# Side-chain swaps in a minibinder against an AraC family regulator

A binder at this site must cover exposed nonpolar side chains while accommodating the charges and amides that lie among them. The target is an AraC family transcriptional regulator from Bacteroidota, and the binder is a helical protein of 72 residues.

Target sequence: MYLHTLISREISSFKSIIEMNTYSNLKLEEIAFLCNMSLSTFKRRFISEYNEAPGKWLKNKRLQRAKKMLESGNLKPSDIYLEMGYNNLSNFSTAFKKKFGVSPKNVF

Starting binder sequence: SSAVDEALEFLRSHGKPDQAEAFENMLARMRAEAESDDSDESAASTSRRIRVLARGLLQRLRAAADDDDDDQ

This is the structural model for those sequences.
């Protein structure tokens, strides 16, 4: 009973920290730190919970949000790429085009 | 900065100097990475990430303290 409760609380905290930081521009190592885990332990637990590698999962979520933000018409790629976790606009544009087939400048 | 100071103070005042050191080491690593990039964009990104990290750590620490049944 007690061991099951502790395991449940750790899994809940793990998912909560990931959800709170999906769009926070933290890198994986930094999110793992918040979970009180090494990066390697974090990656294994993430795959166990989400059935995906955490780097791909996070990248896809952030690109999907970026697309929605650009579709609003009020923001430019230069306004948002840092919030999506990219160091420069060129890397953001390349990743965005690879996922969606269009440059972020050309989103309607 | 304010959230960083609060997190360190919380850790030190609750007898967790090893965790405070780990947090300081993470911050030092993040700042060193930004200096290596030598760009305004990297510096701004790193400053924002440090604030987010500090706030997230405080939230975790405060939640753990609320669960602590310490009557002494």
């Amino acid at each position: 009973m007690y061991l099951h409760t502790l395991i449940s609380r750790e899994i809940s905290s793990f998912k909560s920290i990931i959800e709170m930081n999906t769009y926070s521009n933290l890198k994986l190592e930094e999110i793992a730190f918040l979970c009180n885990m090494s990066l390697s332990t974090f990656k294994r637990r993430f795959i166990s919970e989400y059935n995906e590698a955490p780097g791909k999962w996070l990248k896809n979520k952030r690109l999907q949000r970026a697309k929605k933000m650009l579709e609003s018409g009020n923001l430019k790629p230069s306004d948002i790429y840092l919030e999506m976790g990219y160091n420069n606009l060129s890397n953001f544009s390349t990743a965005f085009k690879k996922k969606f087939g269009v440059s972020p400048k050309n989103v309607f | 900065s304010s959230a960083v100071d609060e997190a360190l103070e919380f850790l030190r005042s609750h007898g967790k100097p090893d965790q405070a050191e780990a947090f300081e080491n993470m911050l030092a690593r993040m700042r060193a990475e930004a200096e290596s990039d030598d760009s305004d964009e990297s510096a701004a990104s790193t400053s924002r990430r440090i604030r987010v990290l500090a706030r997230g750590l405080l939230q975790r620490l405060r939640a753990a303290a609320d669960d602590d049944d310490d009557d002494q």

All structures and binding outcomes here are computed, and none has been tested by experiment.

Initially, binder helix 2 lies against target Glu29, Glu30 and Phe33, while helix 3 crosses target Met20, Leu26 and Leu34. The connecting loop reaches target Leu82. All swaps are in the binder. Each mutant is made from and compared with the template, the best design so far, and its swaps carry forward only if it becomes the new template.

## Helix 3 and the surface around target Leu26

E41K/R49E/V52P gives a large predicted loss of affinity. In the template, loop residue Glu41 rests against target Leu82, while on helix 3 Arg49 forms a salt bridge with target Glu30 and Val52 covers target Leu26. The mutant cannot be placed reliably on the target. Glu49 may repel its predecessor's partner, and proline may disrupt the helix.

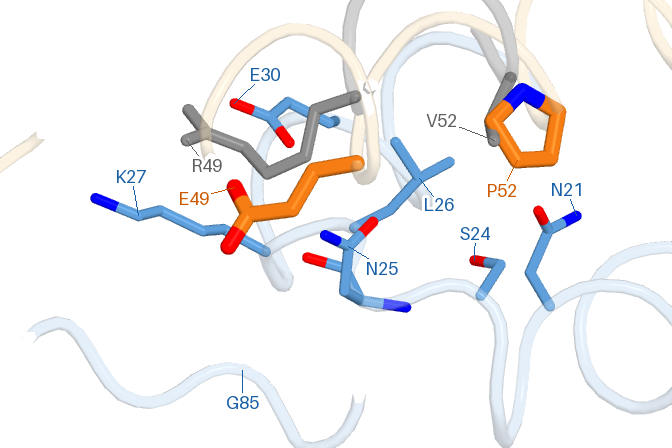
R49E and V52P, overlaid on the template's pose near target Asn25, Leu26, Lys27 and Glu30, with old side chains gray, new ones orange and target residues blue. Each close-up shows one of several predicted models, with close polar atoms joined by dashes; some don't hold up in repeat predictions, and the text doesn't count them.

R48K/V52A/L53I is predicted to bind worse. Binder position 48 is peripheral with either side chain, but Ala52 only grazes target Leu26. Ile53 keeps target Leu26 and Glu30 while trading Leu34 for Phe33. A looser fit along helix 3 is a plausible cause.

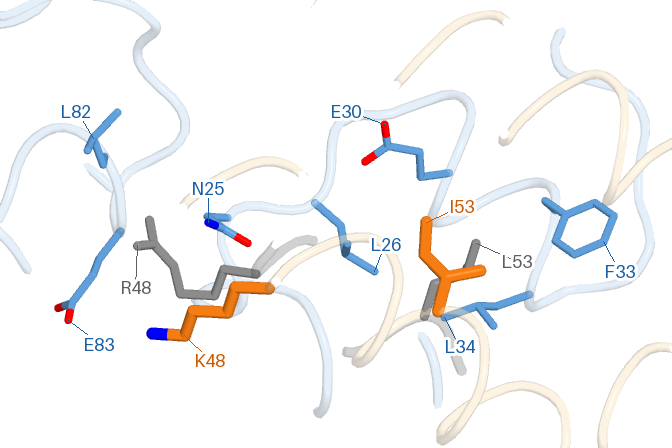
L53I and R48K beside target Leu26, Glu30, Phe33, Leu34 and Glu83.

With R29S/S42A/V52S, predicted affinity decreases. Ser29 on helix 2 gives up a salt bridge to target Glu29, and Ser52 only brushes target Ser24 and Leu26. Binder loop position 42 has no lasting contact before or after. The missing charge pair, the lost valine methyl groups or both could be responsible.

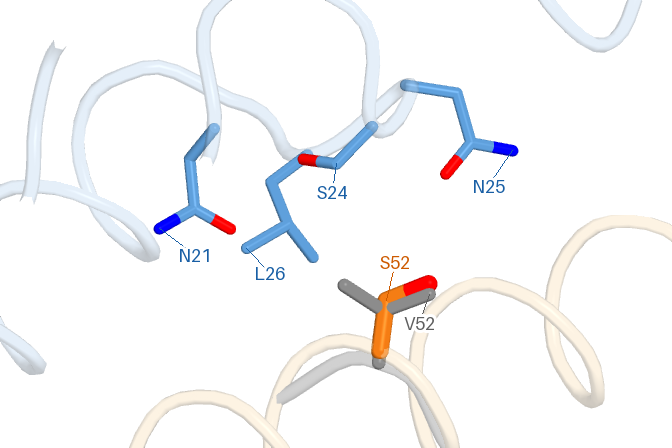
V52S with target Asn21, Ser24, Asn25 and Leu26.

L53R/R60K/D67E is expected to reduce affinity sharply. In the template, Leu53 sits among target Leu26, Glu30 and Leu34, Arg60 hydrogen-bonds to the target Leu34 backbone, and Asp67 pairs with target Arg9. No dependable complex emerges for the mutant. Burying a charge at position 53 could be costly, though the milder swaps may also contribute.

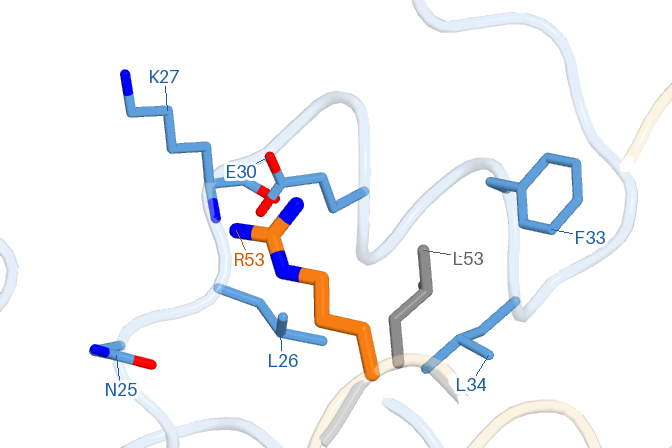
L53R, overlaid on the template's pose, among target Leu26, Glu30, Phe33 and Leu34.

## The patch at target Leu34 and its polar rim

M26F/G56S/R60I is predicted to improve binding and becomes the template. On helix 2, Phe26 lays a rigid ring over the same target residues that methionine covered: Glu29, Glu30 and Phe33. Where Gly56 scarcely reached target Leu34, Ser56 rests against it and hydrogen-bonds to target Asn21. Ile60 exchanges arginine's backbone hydrogen bond for nonpolar contact with target Ile17 and Leu34.

The binder also shifts. Its Glu41 replaces its Glu33 as the partner of target Lys27, its Leu57 meets target Leu34, and its Asp67 leaves target Arg9. Better coverage of the nonpolar patch may explain the gain, but no single swap can take the credit.

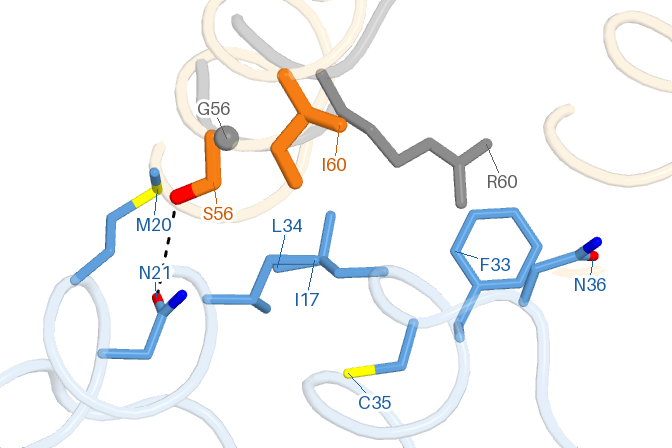
R60I and G56S against target Ile17, Met20, Asn21 and Leu34.

For A22R/S45N/V52T, predicted affinity increases, and this mutant becomes the template in turn. Binder Ala22 and Ser45 made only glancing contacts. Arg22 on helix 2 now lies along target Phe33 and Asn36, hydrogen-bonding to the former's backbone and to the latter, while Asn45 on helix 3 bonds to the target Asn87 backbone. Thr52 keeps valine's branched shape against target Leu26 and adds a hydrogen bond to target Asn25.

Binder Asp40 and Glu41 also engage target Asn87, although binder Arg49 leaves target Leu26. Together, the swaps appear to supply partners for the amides around the patch.

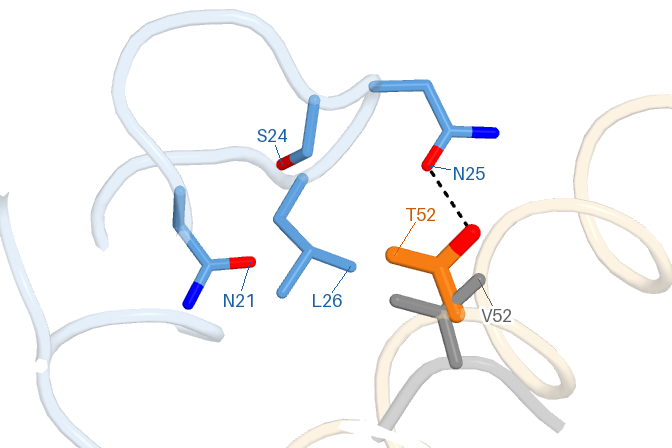
V52T beside target Asn21, Ser24, Asn25 and Leu26.

M30P/I60R/D67N is predicted to impair binding. Pro30 loses methionine's contact with target Glu30 and may distort helix 2. Arg60 still touches target Ile17 and bonds to target Ser13, but leaves target Met20 and Leu34, both covered by Ile60 in this template. Binder position 67 stays unengaged. The new hydrogen bond apparently cannot offset the losses.

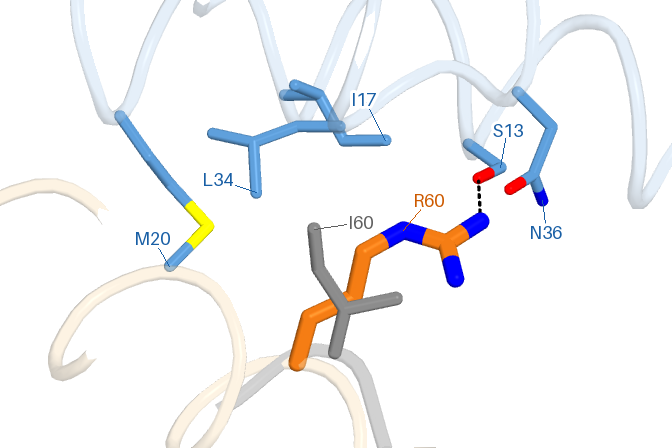
I60R near target Ser13, Ile17, Met20 and Leu34.

R22A/F26L/E41A brings a predicted loss. Ala22 cannot make arginine's hydrogen bonds, and Ala41 releases target Lys27 and Asn87. Binder Asp40 and Asn45 lose their bonds to that asparagine too. Leu26 keeps the ring's partners, so the clearest losses are polar, although its smaller surface may also matter.

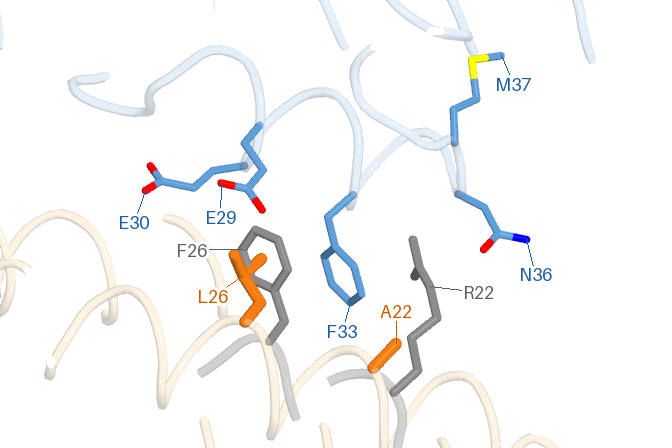
F26L and R22A with target Glu29, Glu30, Phe33 and Asn36.

## The charges at target Lys27 and Glu30, and the periphery

Predicted affinity decreases greatly with D40P/R49Q/I60A. Pro40 removes the loop's hydrogen bond to target Asn87. Gln49 bonds to the target Asn25 backbone but cannot replace the salt bridge to target Glu30, and Ala60 is too short to reach target Ile17, Met20 or Leu34. Weakening separate regions at once may account for the size of the effect.

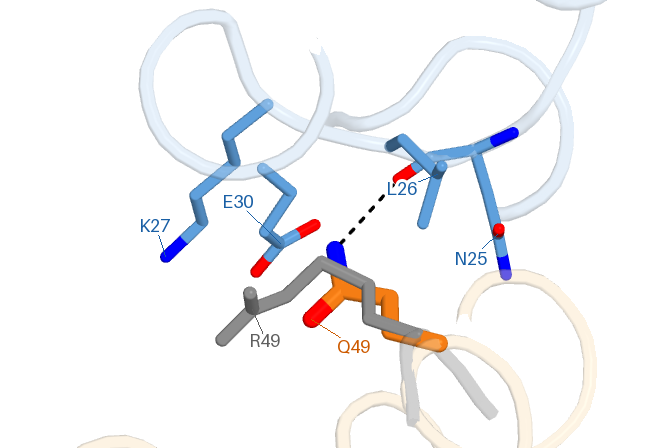
R49Q beside target Asn25, Leu26, Lys27 and Glu30.

R49Y/L53M/I60L is predicted to bind far worse. Its placement on the target is uncertain, so new contacts cannot explain the result. Tyr49 lacks the charge that complemented target Glu30, while Met53 and Leu60 reshape the helix 3 surface that covered target Leu34. Retaining hydrophobic character need not preserve the fit.

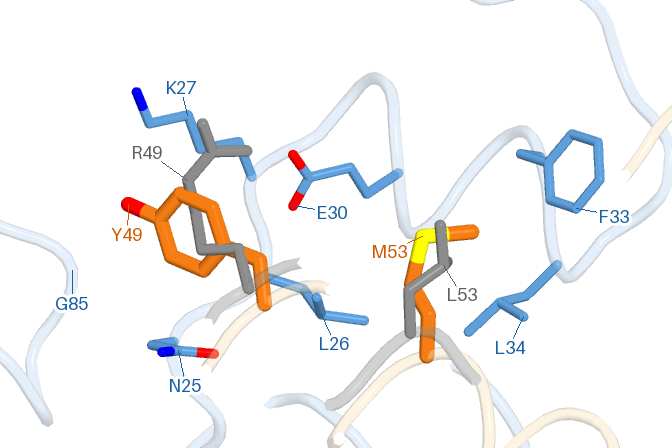
R49Y and L53M near target Leu26, Lys27, Glu30 and Leu34.

S2T/S13T/A43E leaves predicted affinity essentially unchanged, and the template is retained. Binder positions 2 and 13 lie on helix 1, and position 43 on helix 3. None has a persistent target contact before or after, which probably explains their tolerance.

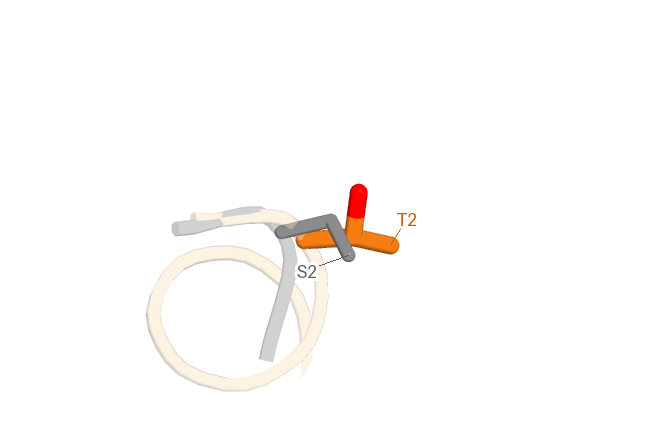
S2T, with no target residue near enough to be drawn.

## The nonpolar faces of helices 2 and 3, and the loop between them

A large predicted loss follows R22M/D40S/I60Y. Met22 merely skims target Phe33 and Asn36, without arginine's hydrogen bonds. Ser40 lets go of target Asn87, and neighboring binder Glu41 loses target Lys27 and Asn87. Tyr60 reaches target Ile17 and Met20 but misses Leu34, suggesting that a larger ring does not substitute for isoleucine's compact shape.

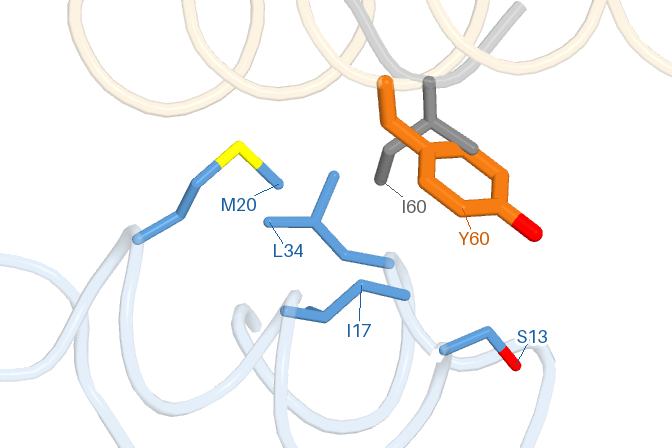
I60Y with target Ser13, Ile17, Met20 and Leu34.

E41W/L53I/L57K is expected to reduce affinity. Trp41 stays against target Asn87 but cannot form a salt bridge with target Lys27, and the binder's hydrogen bonds to that asparagine disappear. Ile53 loses target Phe33. Lys57 still touches target Leu34, though it brings a charge close to nonpolar surface, which may add a cost.

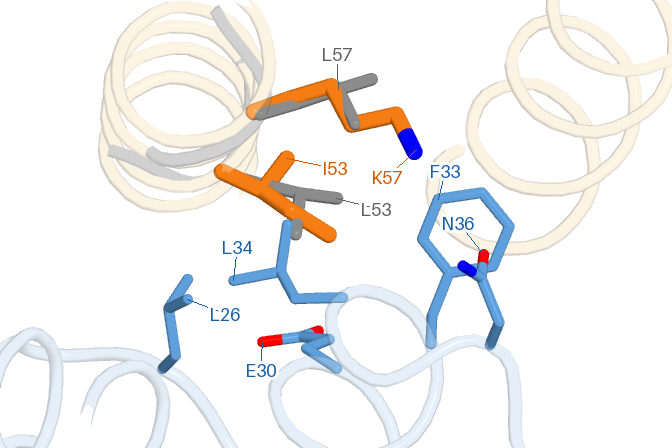
L53I and L57K against target Leu26, Glu30, Phe33 and Leu34.

The F26I/E41K/Q59A mutant is predicted to bind worse. Ile26 retains target Phe33 but no longer spans target Glu29 and Glu30, and Ala59 on helix 3 falls short of target Met20. Lys41 bonds to the target Ser78 backbone instead of pairing with target Lys27. New contacts, including a bond from binder Arg22 to the target Met37 backbone, seem insufficient compensation.

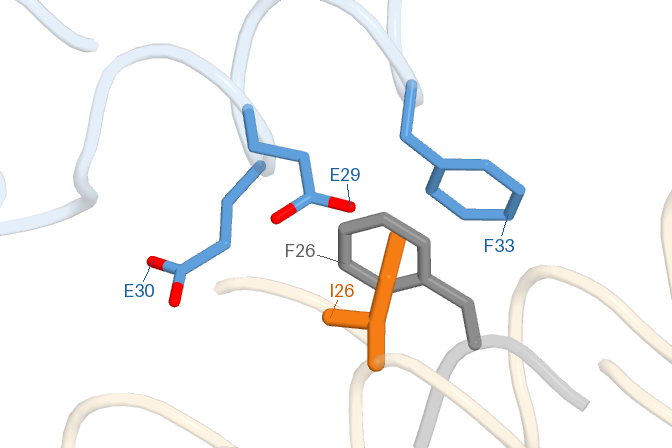
F26I beside target Glu29, Glu30 and Phe33.

With F26E/N45H/S56Q, the result is a predicted loss. Glu26 keeps target Phe33 but places a negative charge near target Glu30, a likely source of repulsion. His45 bonds to the backbone of target Leu82 in place of Asn87. Gln56 preserves the bond to target Asn21 and reaches target Met20, which binder Gln59 vacates, so its own effect is unclear.

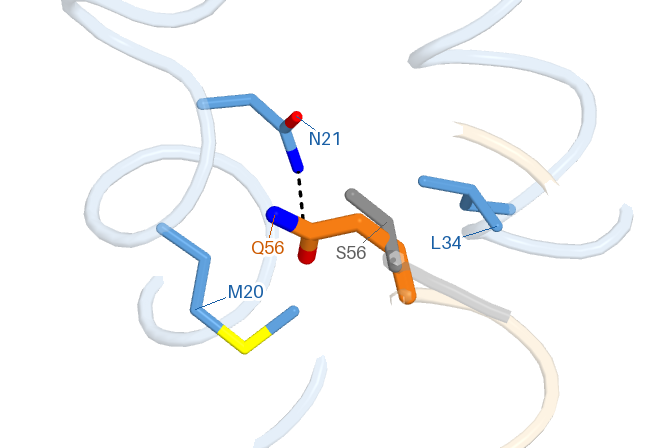
S56Q among target Met20, Asn21 and Leu34.

R22Q/F26H/Q59V is predicted to impair binding. The shorter Gln22 makes only faint contact with target Phe33 and Asn36. His26 keeps target Glu30 and Phe33 but loses Glu29, while Val59 still meets target Met20. The missing arginine hydrogen bonds and smaller ring may both contribute, as may the broken salt bridge between binder Glu41 and target Lys27.

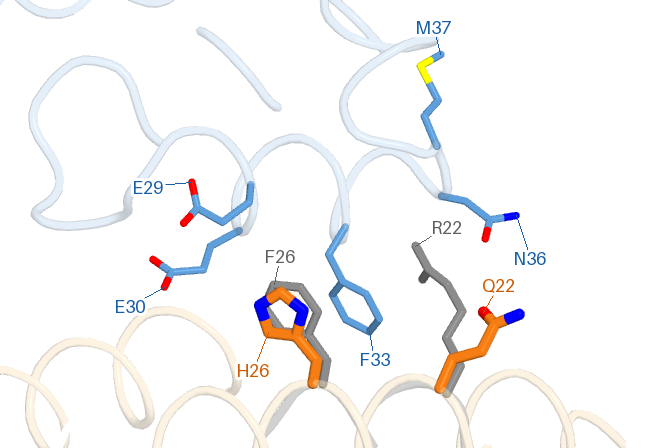
F26H and R22Q near target Glu29, Glu30, Phe33 and Asn36.

For F26L/E41A/R49Q, predicted affinity decreases. Leu26 again keeps phenylalanine's partners, but Ala41 and Gln49 give up the salt bridges to target Lys27 and Glu30, respectively. Gln49 bonds to the target Asn25 backbone, and binder Glu33 takes over target Lys27. These substitutes apparently fall short, perhaps because the hydrogen bonds to target Asn87 are also lost.

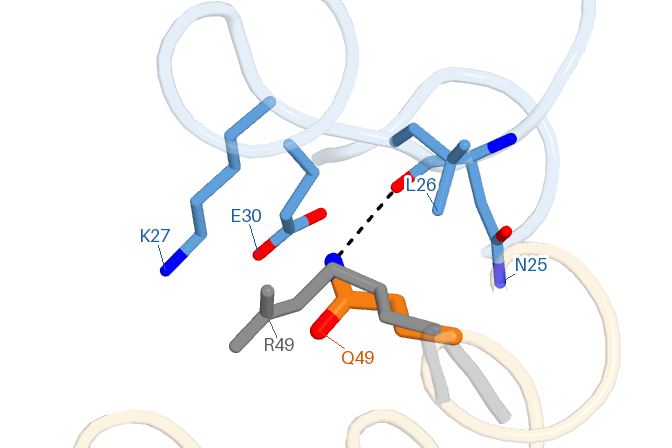
R49Q with target Asn25, Leu26, Lys27 and Glu30.

E41R/L53Y/S56M is expected to reduce affinity severely. Arg41 leaves target Lys27 and Asn87 for the target Ser78 backbone, and Met56 touches target Leu34 without serine's bond to target Asn21. Tyr53 keeps all of leucine's partners, yet its bulk may disturb its neighbors, since binder Arg49 no longer lies closely against target Glu30.

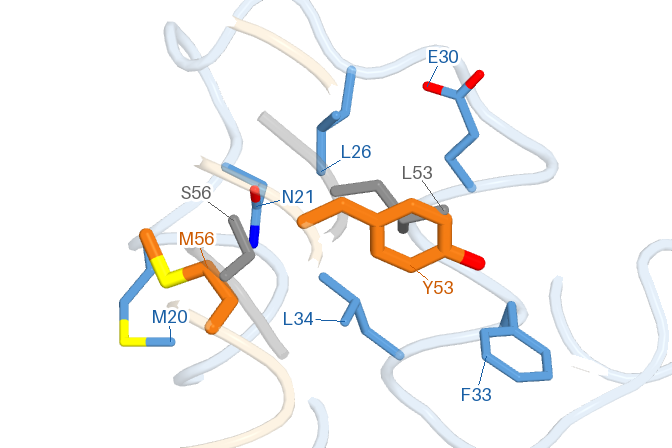
L53Y and S56M among target Asn21, Leu26, Glu30, Phe33 and Leu34.

## The whole interface

The best design overall carries M26F/G56S/R60I and A22R/S45N/V52T. It has a confidently modeled interface and is predicted to bind far better than the starting binder.

Final binder sequence: SSAVDEALEFLRSHGKPDQAERFENFLARMRAEAESDDSDESAANTSRRIRTLARSLLQILRAAADDDDDDQ

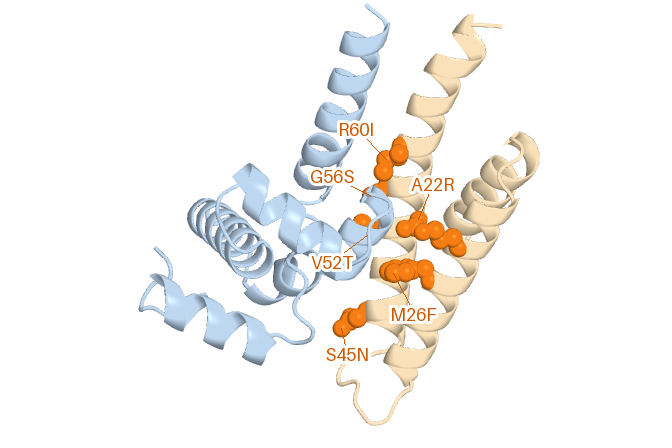
The final complex, with the target pale blue, the binder pale orange and side chains that differ from the start shown as orange spheres.

Because the swaps come in groups, preferences at single positions remain inferences. The predictions favor a closely fitted nonpolar center: binder Phe23 and Phe26 against target Phe33, binder Leu53 and Leu57 over target Leu34, and a branched binder Ile60 spanning target Ile17, Met20 and Leu34. Beside these, small hydroxyl side chains combine packing with hydrogen bonding, as binder Thr52 does at target Leu26 and Asn25, and binder Ser56 at target Leu34 and Asn21.

At the rim, the predictions favor a long hydrogen-bond donor, binder Arg22, for target Asn36 and the Phe33 backbone, and polar binder Asp40 and Asn45 for target Asn87. They also favor complementary charges, with binder Glu41 facing target Lys27 and binder Arg49 facing target Glu30. They disfavor combinations that remove or reverse those charges, put proline in the contacting helices or loop, shrink binder position 52, replace the phenyl ring at 26, or alter the shape or charge of binder Leu53 and Ile60.